Biochemist: The target is a DUF192 domain-containing protein from Coriobacteriaceae, possibly just one domain of it.

Target sequence: MSFKYDIPCVATTRSGAEVPLSLRAAKTFRDKAIGYMGARSIAKFCGTVYSRGRSFHTLFMRIPVDVCWIGRFDPSNQSWPVVSLDASVAPWRILFAPRGAVGGIEVAPGTFTESDRPLLIRRLD

Starting nanobody, numbered sequentially along the chain: DVQLQASGGGSVQAGGSLRLSCVASQNISAISFVGWYRQVPGSQRERVALILLGGIYYAGSVEGRFTISRDNAKNSIYLQMNNLKPEDSAVYYCRALIPFSYWGQGTQVTVSS

Predicted structure:
């Protein structure tokens, strides 16, 4: 099962560290509903951006996932502000967007830590 | 502290080719982000080509003409530039994340009609 990760990004964390990301956009309701169901791994530093969505599920997941809750995309800076991080969310969970979030970015587990969470994710394309 | 040394620039006629090299002062085999950017005076640096774990990415204006590559054994990042056009004239900078962003000092490419 192969995804096209066509959106190069960089996340900036609380410490100022920069974490490269390769994302794919979830464009359809089907993309949003399926996510990474059945996947045995997510490639390191890869993930999916859901630019709108107030809930996430990990039903039928085989692996945990890091979830970055994001605000509205800022086209002047080509970036999403990061509202909060749910690190290593276990399979078989339902998550709801915190206040201020309008979407989320789902990435490989262990991409981020709570102590040095991402603050901003910038597109590089 | 990491140093990136870019080289290979020069003057060439339109339609010509150049190969840029960027040598890192430390081992780059574990680095998941490397790239080339360019800048003309008065403008922001623009992305030219990137290598990330998720794939290789090019600016639309250079796709099919430029090829980015890396040689981890030589701690080097390359940009092969073919079919050069006058609008490709710029200072070219290499970039790596380790985990902070490090930039080379740049190498000038000048393409004449």
């Amino acid at each position: 099962m192969s995804f096209k990760y066509d959106i190069p990004c960089v996340a900036t964390t609380r410490s100022g560290a920069e974490v490269p990301l390769s994302l794919r956009a979830a464009k359809t309701f089907r993309d949003k509903a399926i996510g990474y169901m059945g996947a045995r791994s997510i490639a390191k530093f890869c993930g999916t951006v859901y630019s709108r969505g107030r809930s996430f599920h990990t039903l039928f997941m085989r692996i945990p996932v890091d979830v970055c809750w994001i605000g509205r995309f800022d086209p002047s800076n080509q970036s999403w502000p990061v509202v909060s991080l749910d690190a290593s969310v276990a399979p078989w969970r339902i998550l709801f967007a915190p206040r201020g979030a309008v979407g989320g970015i789902e990435v490989a587990p262990g991409t981020f830590t709570e102590s040095d969470r991402p603050l901003l994710i910038r597109r590089l394309d | 502290d990491v140093q990136l040394q870019a080289s290979g620039g020069g003057s060439v006629q339109a339609g010509g080719s150049l190969r840029l090299s960027c040598v890192a002062s430390q081992n780059i085999s574990a680095i998941s982000f490397v790239g080339w950017y360019r800048q003309v005076p008065g403008s922001q640096r623009e992305r030219v080509a990137l290598i990330l774990l998720g794939g290789i990415y090019y600016a639309g204006s250079v796709e099919g003409r430029f090829t980015i590559s890396r040689d981890n054994a030589k701690n080097s990042i390359y940009l092969q530039m073919n079919n050069l056009k006058p609008e490709d004239s710029a200072v070219y900078y290499c970039r790596a994340l380790i985990p902070f962003s490090y930039w080379g000092q740049g190498t000038q490419v000048t393409v004449s009609s």

Structural biologist: Every structure and binding outcome here is a computed prediction, not a measurement.

Biochemist: The first round is L53→E, in the binder's CDR2. What does the leucine touch, and what happens?

Structural biologist: It rests against target K44 and F45. The mutation is predicted to improve binding, so E53 is carried forward. The glutamate only grazes target S22, K44, F45 and C46. A negative charge near K44 may help, although no salt bridge appears in this model.

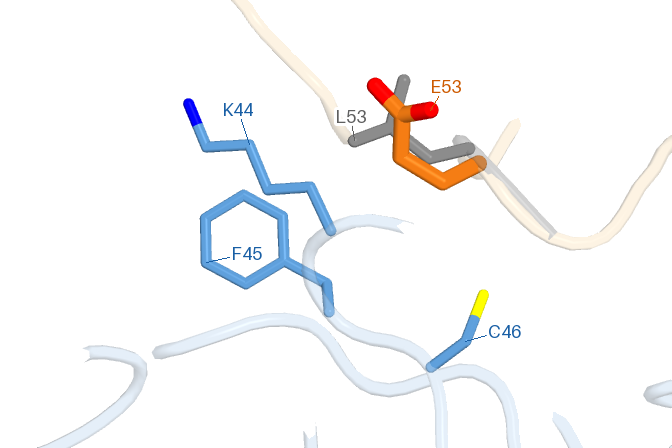
L53→E near target K44, F45 and C46, with the old side chain gray, the new one orange and target residues blue. Throughout, dashed lines are the polar contacts of just the one model drawn; the text goes by what most predictions agree on, which may be fewer bonds.

Biochemist: What about its neighbor, L52→I?

Structural biologist: L52 leans on target P8. The modelled interaction gets much weaker, and no reliable bound arrangement emerges. Isoleucine branches closer to the backbone, which may be awkward in the loop as it stands. L52 stays.

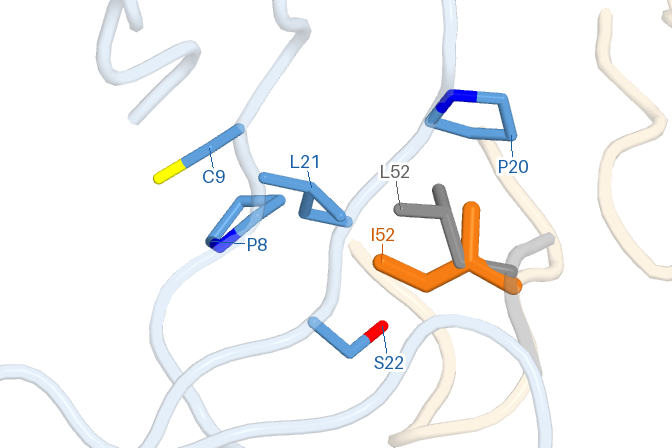
L52→I with target P8, P20 and S22.

Biochemist: Next comes L52→P + G54→K + S101→A.

Structural biologist: Besides L52's contact with target P8, G54's backbone hydrogen-bonds to target S22, and S101 in CDR3 bonds to target E18 through backbone and side chain. The set is predicted to impair binding severely and is dropped. The binder's placement becomes uncertain. Proline restricts the backbone and alanine lacks a hydroxyl, but no single mutation can be blamed.

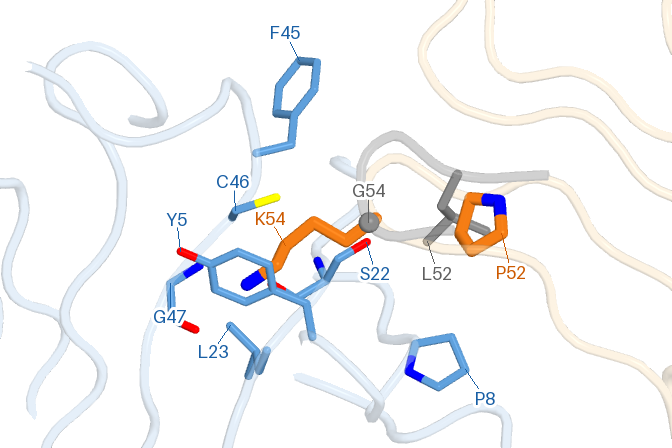
L52→P + G54→K with target P8, S22 and F45.

Biochemist: And P99→V, in CDR3?

Structural biologist: P99 makes a backbone-to-backbone hydrogen bond with target E18. With valine, the modelled interaction is far weaker and has no dependable geometry. Valine could in principle make the same bond, so I suspect it favors a different loop shape. We keep proline.

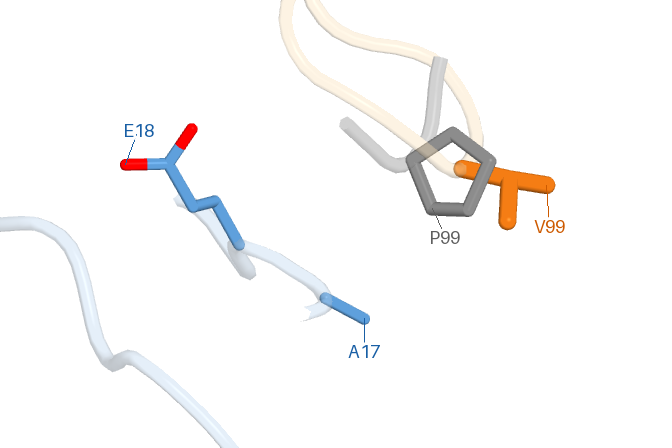
P99→V beside target A17 and E18.

Biochemist: How does G54→D fare?

Structural biologist: This replaces the glycine whose backbone bonds to target S22. It is predicted to impair binding heavily, leaving no trustworthy complex, and is set aside. Glycine allows backbone angles that other residues resist, and the present CDR2 conformation may depend on that.

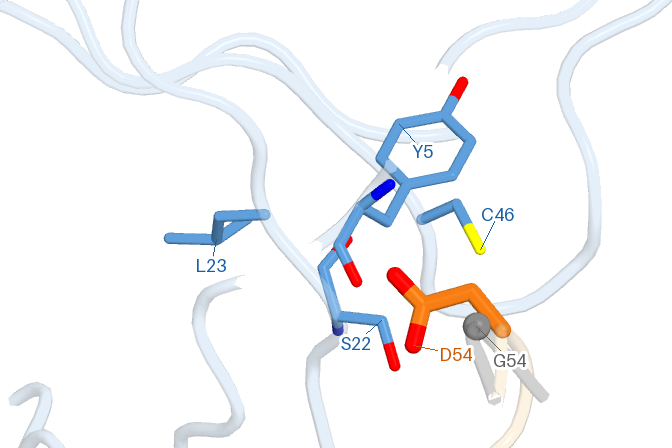
G54→D near target Y5, S22 and C46.

Biochemist: What happens with R95→H?

Structural biologist: R95, at the base of CDR3, forms a salt bridge with target E18. The modelled interaction gets much weaker, with no convincing docking. Histidine is shorter and mostly uncharged at neutral pH, so it probably cannot replace that ion pair. Arginine stays.

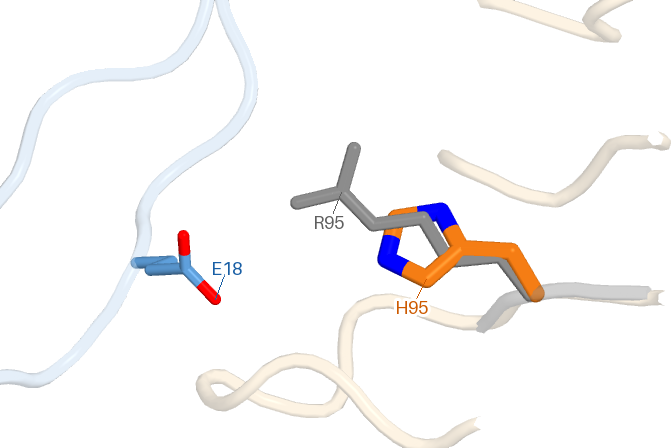
R95→H with target E18.

Biochemist: Over in CDR1, what about F33→Y?

Structural biologist: F33 lies against a nonpolar patch of target V10, P20 and L124. Tyrosine is predicted to impair binding sharply and is discarded. There is no credible pose to inspect, but the added hydroxyl may crowd the patch or be buried without a partner.

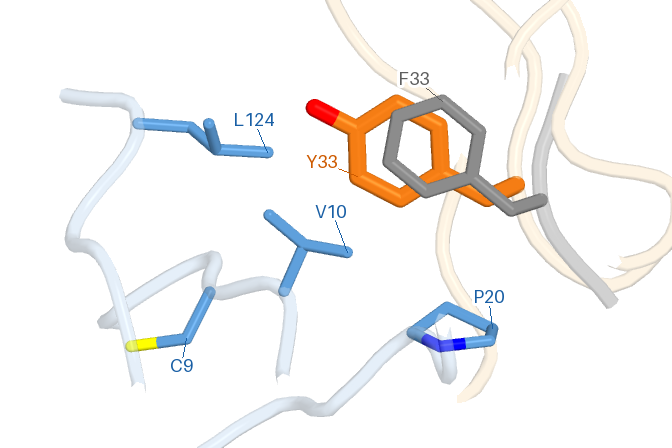
F33→Y among target V10, P20 and L124.

Biochemist: Now G54→W.

Structural biologist: Again the starting contact is glycine's backbone bond to target S22. The modelled interaction becomes far weaker, and the binder finds no clear placement. Since aspartate and tryptophan fare alike, losing glycine may matter more in this loop than what replaces it. G54 remains.

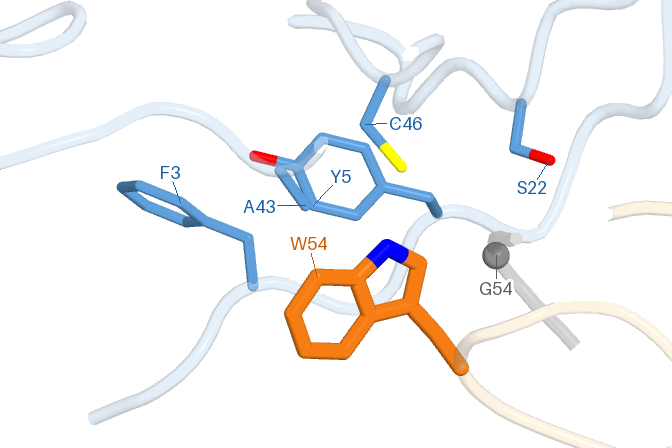
G54→W near target Y5, S22 and C46.

Biochemist: What does S32→G + L97→M + S101→D do?

Structural biologist: S32 in CDR1 touches target F45, L97 in CDR3 covers target V10, E18 and P20, and S101 hydrogen-bonds to E18. Together the mutations are predicted to impair binding greatly, so none is kept. The complex is left unresolved. Aspartate might repel E18, though the other two could matter just as much.

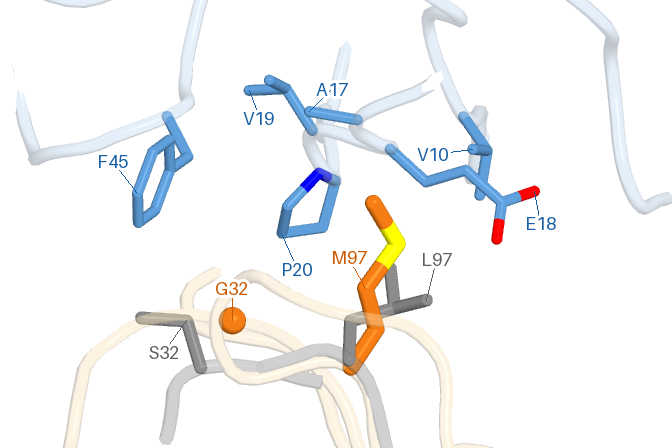
L97→M + S32→G with target V10, E18, P20 and F45.

Biochemist: And F33→L + Y57→H + P99→G?

Structural biologist: F33 covers target V10, P20 and L124. Y57 in CDR2 sits against target D6 and P8 and hydrogen-bonds to the backbone of target Y5, while P99 has its backbone bond to E18. The modelled interaction gets stronger, making this the best design so far.

L33 touches only P20, H57 keeps D6 and P8 but loses the Y5 bond, and G99 preserves the E18 bond. That shorter contact list doesn't explain the gain, and no mutation earns individual credit. Glycine may allow a CDR3 shape that valine resists.

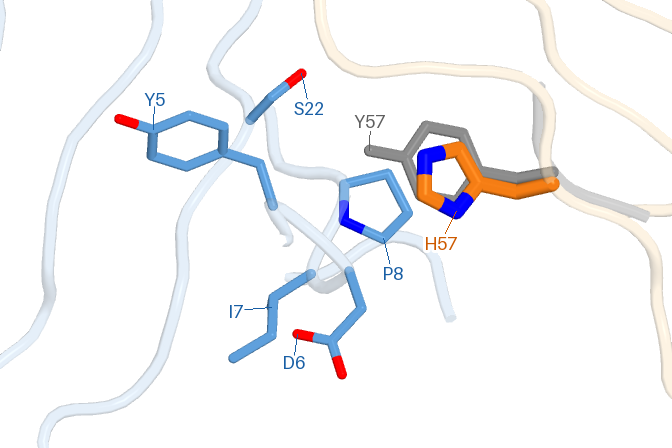
Y57→H beside target Y5, D6 and P8.

Biochemist: Back in CDR2, how about G55→I?

Structural biologist: G55 has no consistent contact with the target. The mutation is predicted to impair binding and isn't kept. I55 just brushes target Y5, S22 and C46. Binder L52 trades target P8 for P20 and L21, E53 settles against target F45, and G54 loses its bond to S22. The loop seems to shift, giving up more than it gains.

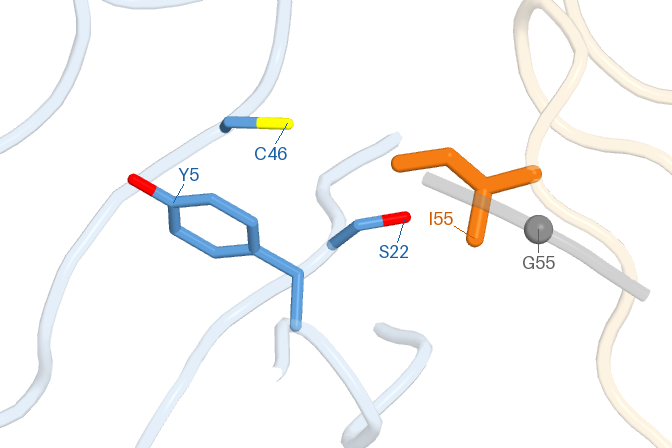
G55→I near target Y5, S22 and C46.

Biochemist: What about S101→R?

Structural biologist: The serine holds target E18 with two hydrogen bonds. The modelled interaction is much weaker with arginine, and no well-defined complex forms. Opposite charge is evidently not enough. A small hydroxyl may fit here where a long side chain cannot, so serine stays.

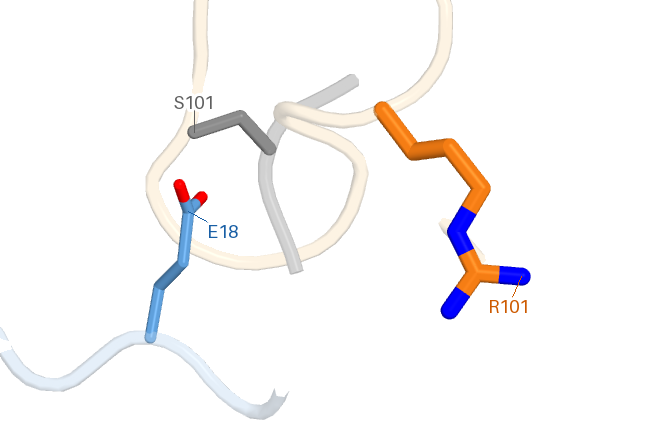
S101→R with target E18.

Biochemist: One position earlier, there is F100→R.

Structural biologist: F100 in CDR3 lies over target G16 and A17. Predicted binding is essentially unchanged, and we stay with phenylalanine. Arginine gives up those contacts and only skims target E18, suggesting that the ring contributes little, or that the charge offsets its loss.

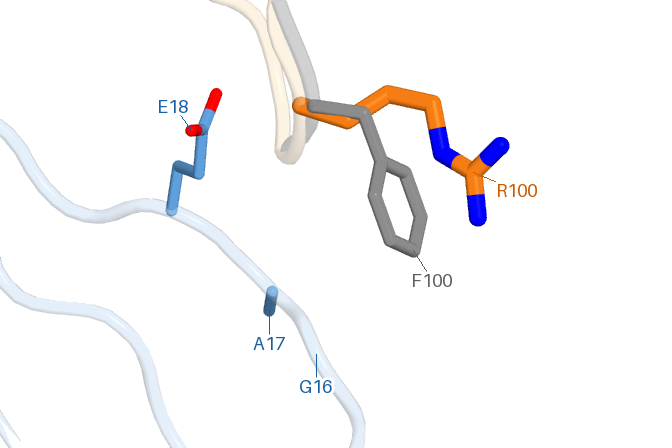
F100→R by target G16, A17 and E18.

Biochemist: And F100→Y?

Structural biologist: Starting from the same ring on target G16 and A17, the modelled interaction stays about level. Tyrosine keeps both contacts, and its hydroxyl apparently adds nothing useful. The best design so far still has F100.

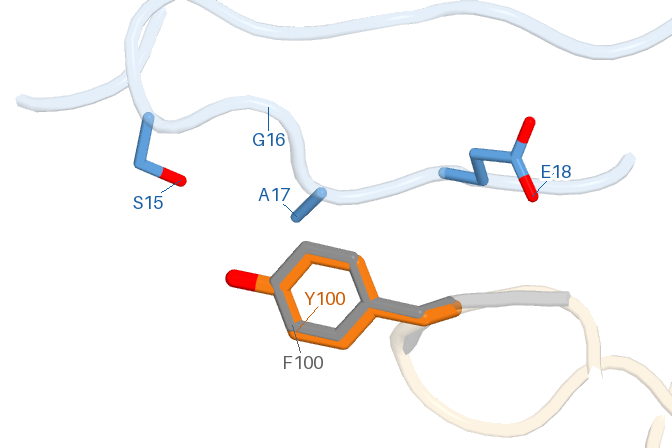
F100→Y by target G16, A17 and E18.

Biochemist: Next is L50→F + L97→E + F100→L.

Structural biologist: L50 in CDR2 contacts target P8 and L124, L97 covers target V10, E18 and P20, and F100 meets G16 and A17. The combination is predicted to impair binding drastically and is dropped. No reliable pose remains. Glutamate beside E18 and nonpolar residues looks unfavorable, and F50 could be too bulky, but this round cannot separate the effects.

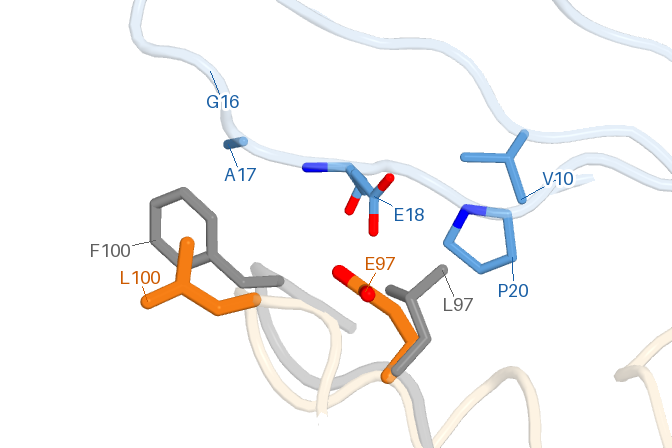
L97→E + F100→L with target V10, G16, A17, E18 and P20.

Biochemist: How does L52→K + G54→N + L97→M come out?

Structural biologist: These replace L52 on target P8, G54 bonded to target S22, and L97 across target V10, E18 and P20. The modelled interaction gets far weaker, with the binder's position in doubt, so all three are left behind. Lysine brings charge to a nonpolar contact, and asparagine restricts the loop more than glycine. Methionine's part is unclear because it never appears alone.

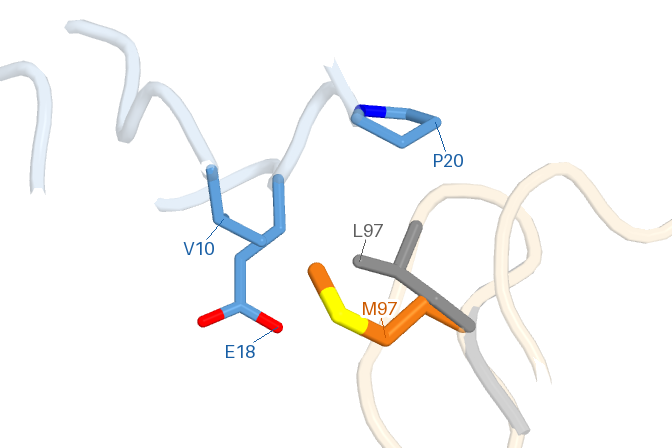
L97→M against target V10, E18 and P20.

Biochemist: Then L52→I + G54→D + G55→I?

Structural biologist: L52 touches target P8, G54 bonds to target S22, and G55 has no regular partner. Together these are predicted to improve binding, and the variant becomes the best design so far.

I52 spans target P8, P20 and F45, and I55 packs against target S22 and C46. D54 makes no lasting contact, but binder E53 now rests on target K44 and F45 and forms a salt bridge with K44. Each mutation alone was predicted to impair binding, although L52→I and G54→D were tried on an earlier design. I infer that CDR2 adopts an arrangement that suits them jointly.

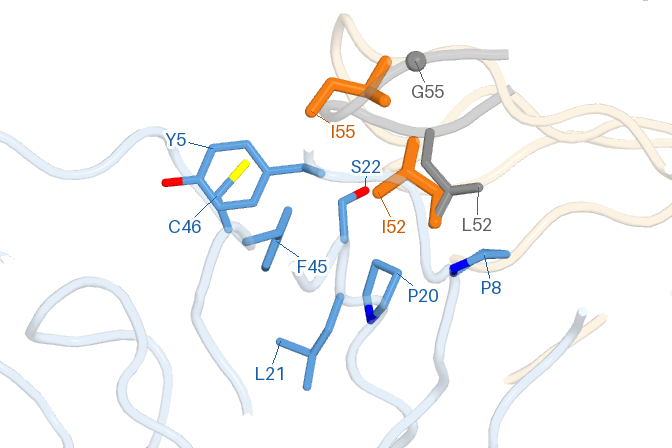
L52→I + G55→I with target P8, P20, S22, F45 and C46.

Biochemist: What about I28→V + V34→L + F100→R?

Structural biologist: I28 and V34, in CDR1, have no persistent target contacts, and F100 lies on target G16 and A17. The modelled interaction is about the same, so the set isn't adopted. V28 and L34 also stay off the target, and R100 again only grazes E18, consistent with a tolerant position.

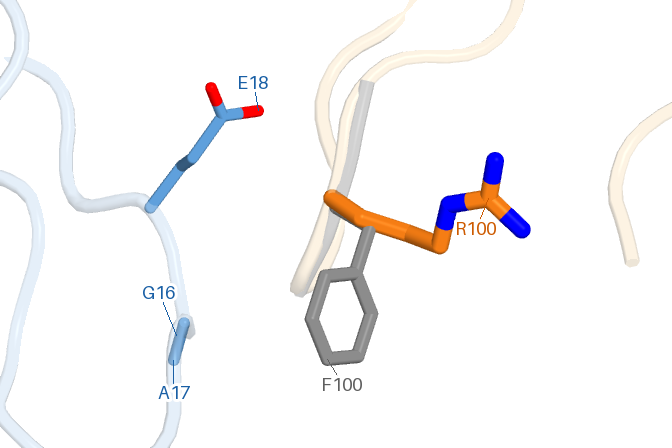
F100→R near target G16, A17 and E18.

Biochemist: Which design is best overall?

Structural biologist: The one carrying F33→L + L52→I + L53→E + G54→D + G55→I + Y57→H + P99→G. It is predicted to bind far more strongly than the starting nanobody, and its interface is modelled with confidence.

Final sequence: DVQLQASGGGSVQAGGSLRLSCVASQNISAISLVGWYRQVPGSQRERVALIIEDIIHYAGSVEGRFTISRDNAKNSIYLQMNNLKPEDSAVYYCRALIGFSYWGQGTQVTVSS

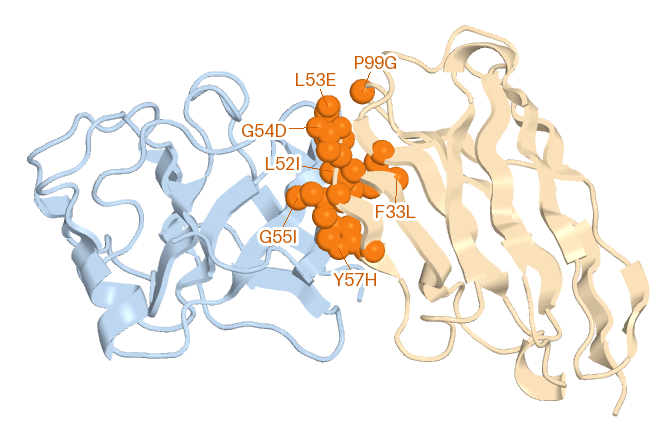
The whole final complex, with the target pale blue, the binder pale orange and side chains that differ from the start as orange spheres.

Biochemist: So what does this target want from a binder?

Structural biologist: The predictions favor a precise grip on target E18: a salt bridge from binder R95, hydrogen bonds from the small S101, and a backbone bond from position 99, where proline or glycine serves. Beside that, they favor aliphatic side chains on the target's nonpolar surface, with binder L97 on V10, L33 on P20, L50 on P8 and L124, and I52 on P8, P20 and F45.

Around this core, binder E53 supplies a negative charge for target K44, I55 covers S22 and C46, and H57 rests on D6 and P8 while hydrogen-bonding to S22. Binder S32 touches P20 and F45, and framework R47 bonds to the backbone of target L124. Position 100 accepts phenylalanine, tyrosine or arginine.

The predictions argue against histidine at 95, valine at 99, arginine at 101 and tyrosine at 33 and, less certainly, against charged residues at 52 or 97. They also disfavor changing 52, 54 or 55 singly: that stretch of CDR2 is best treated as a unit.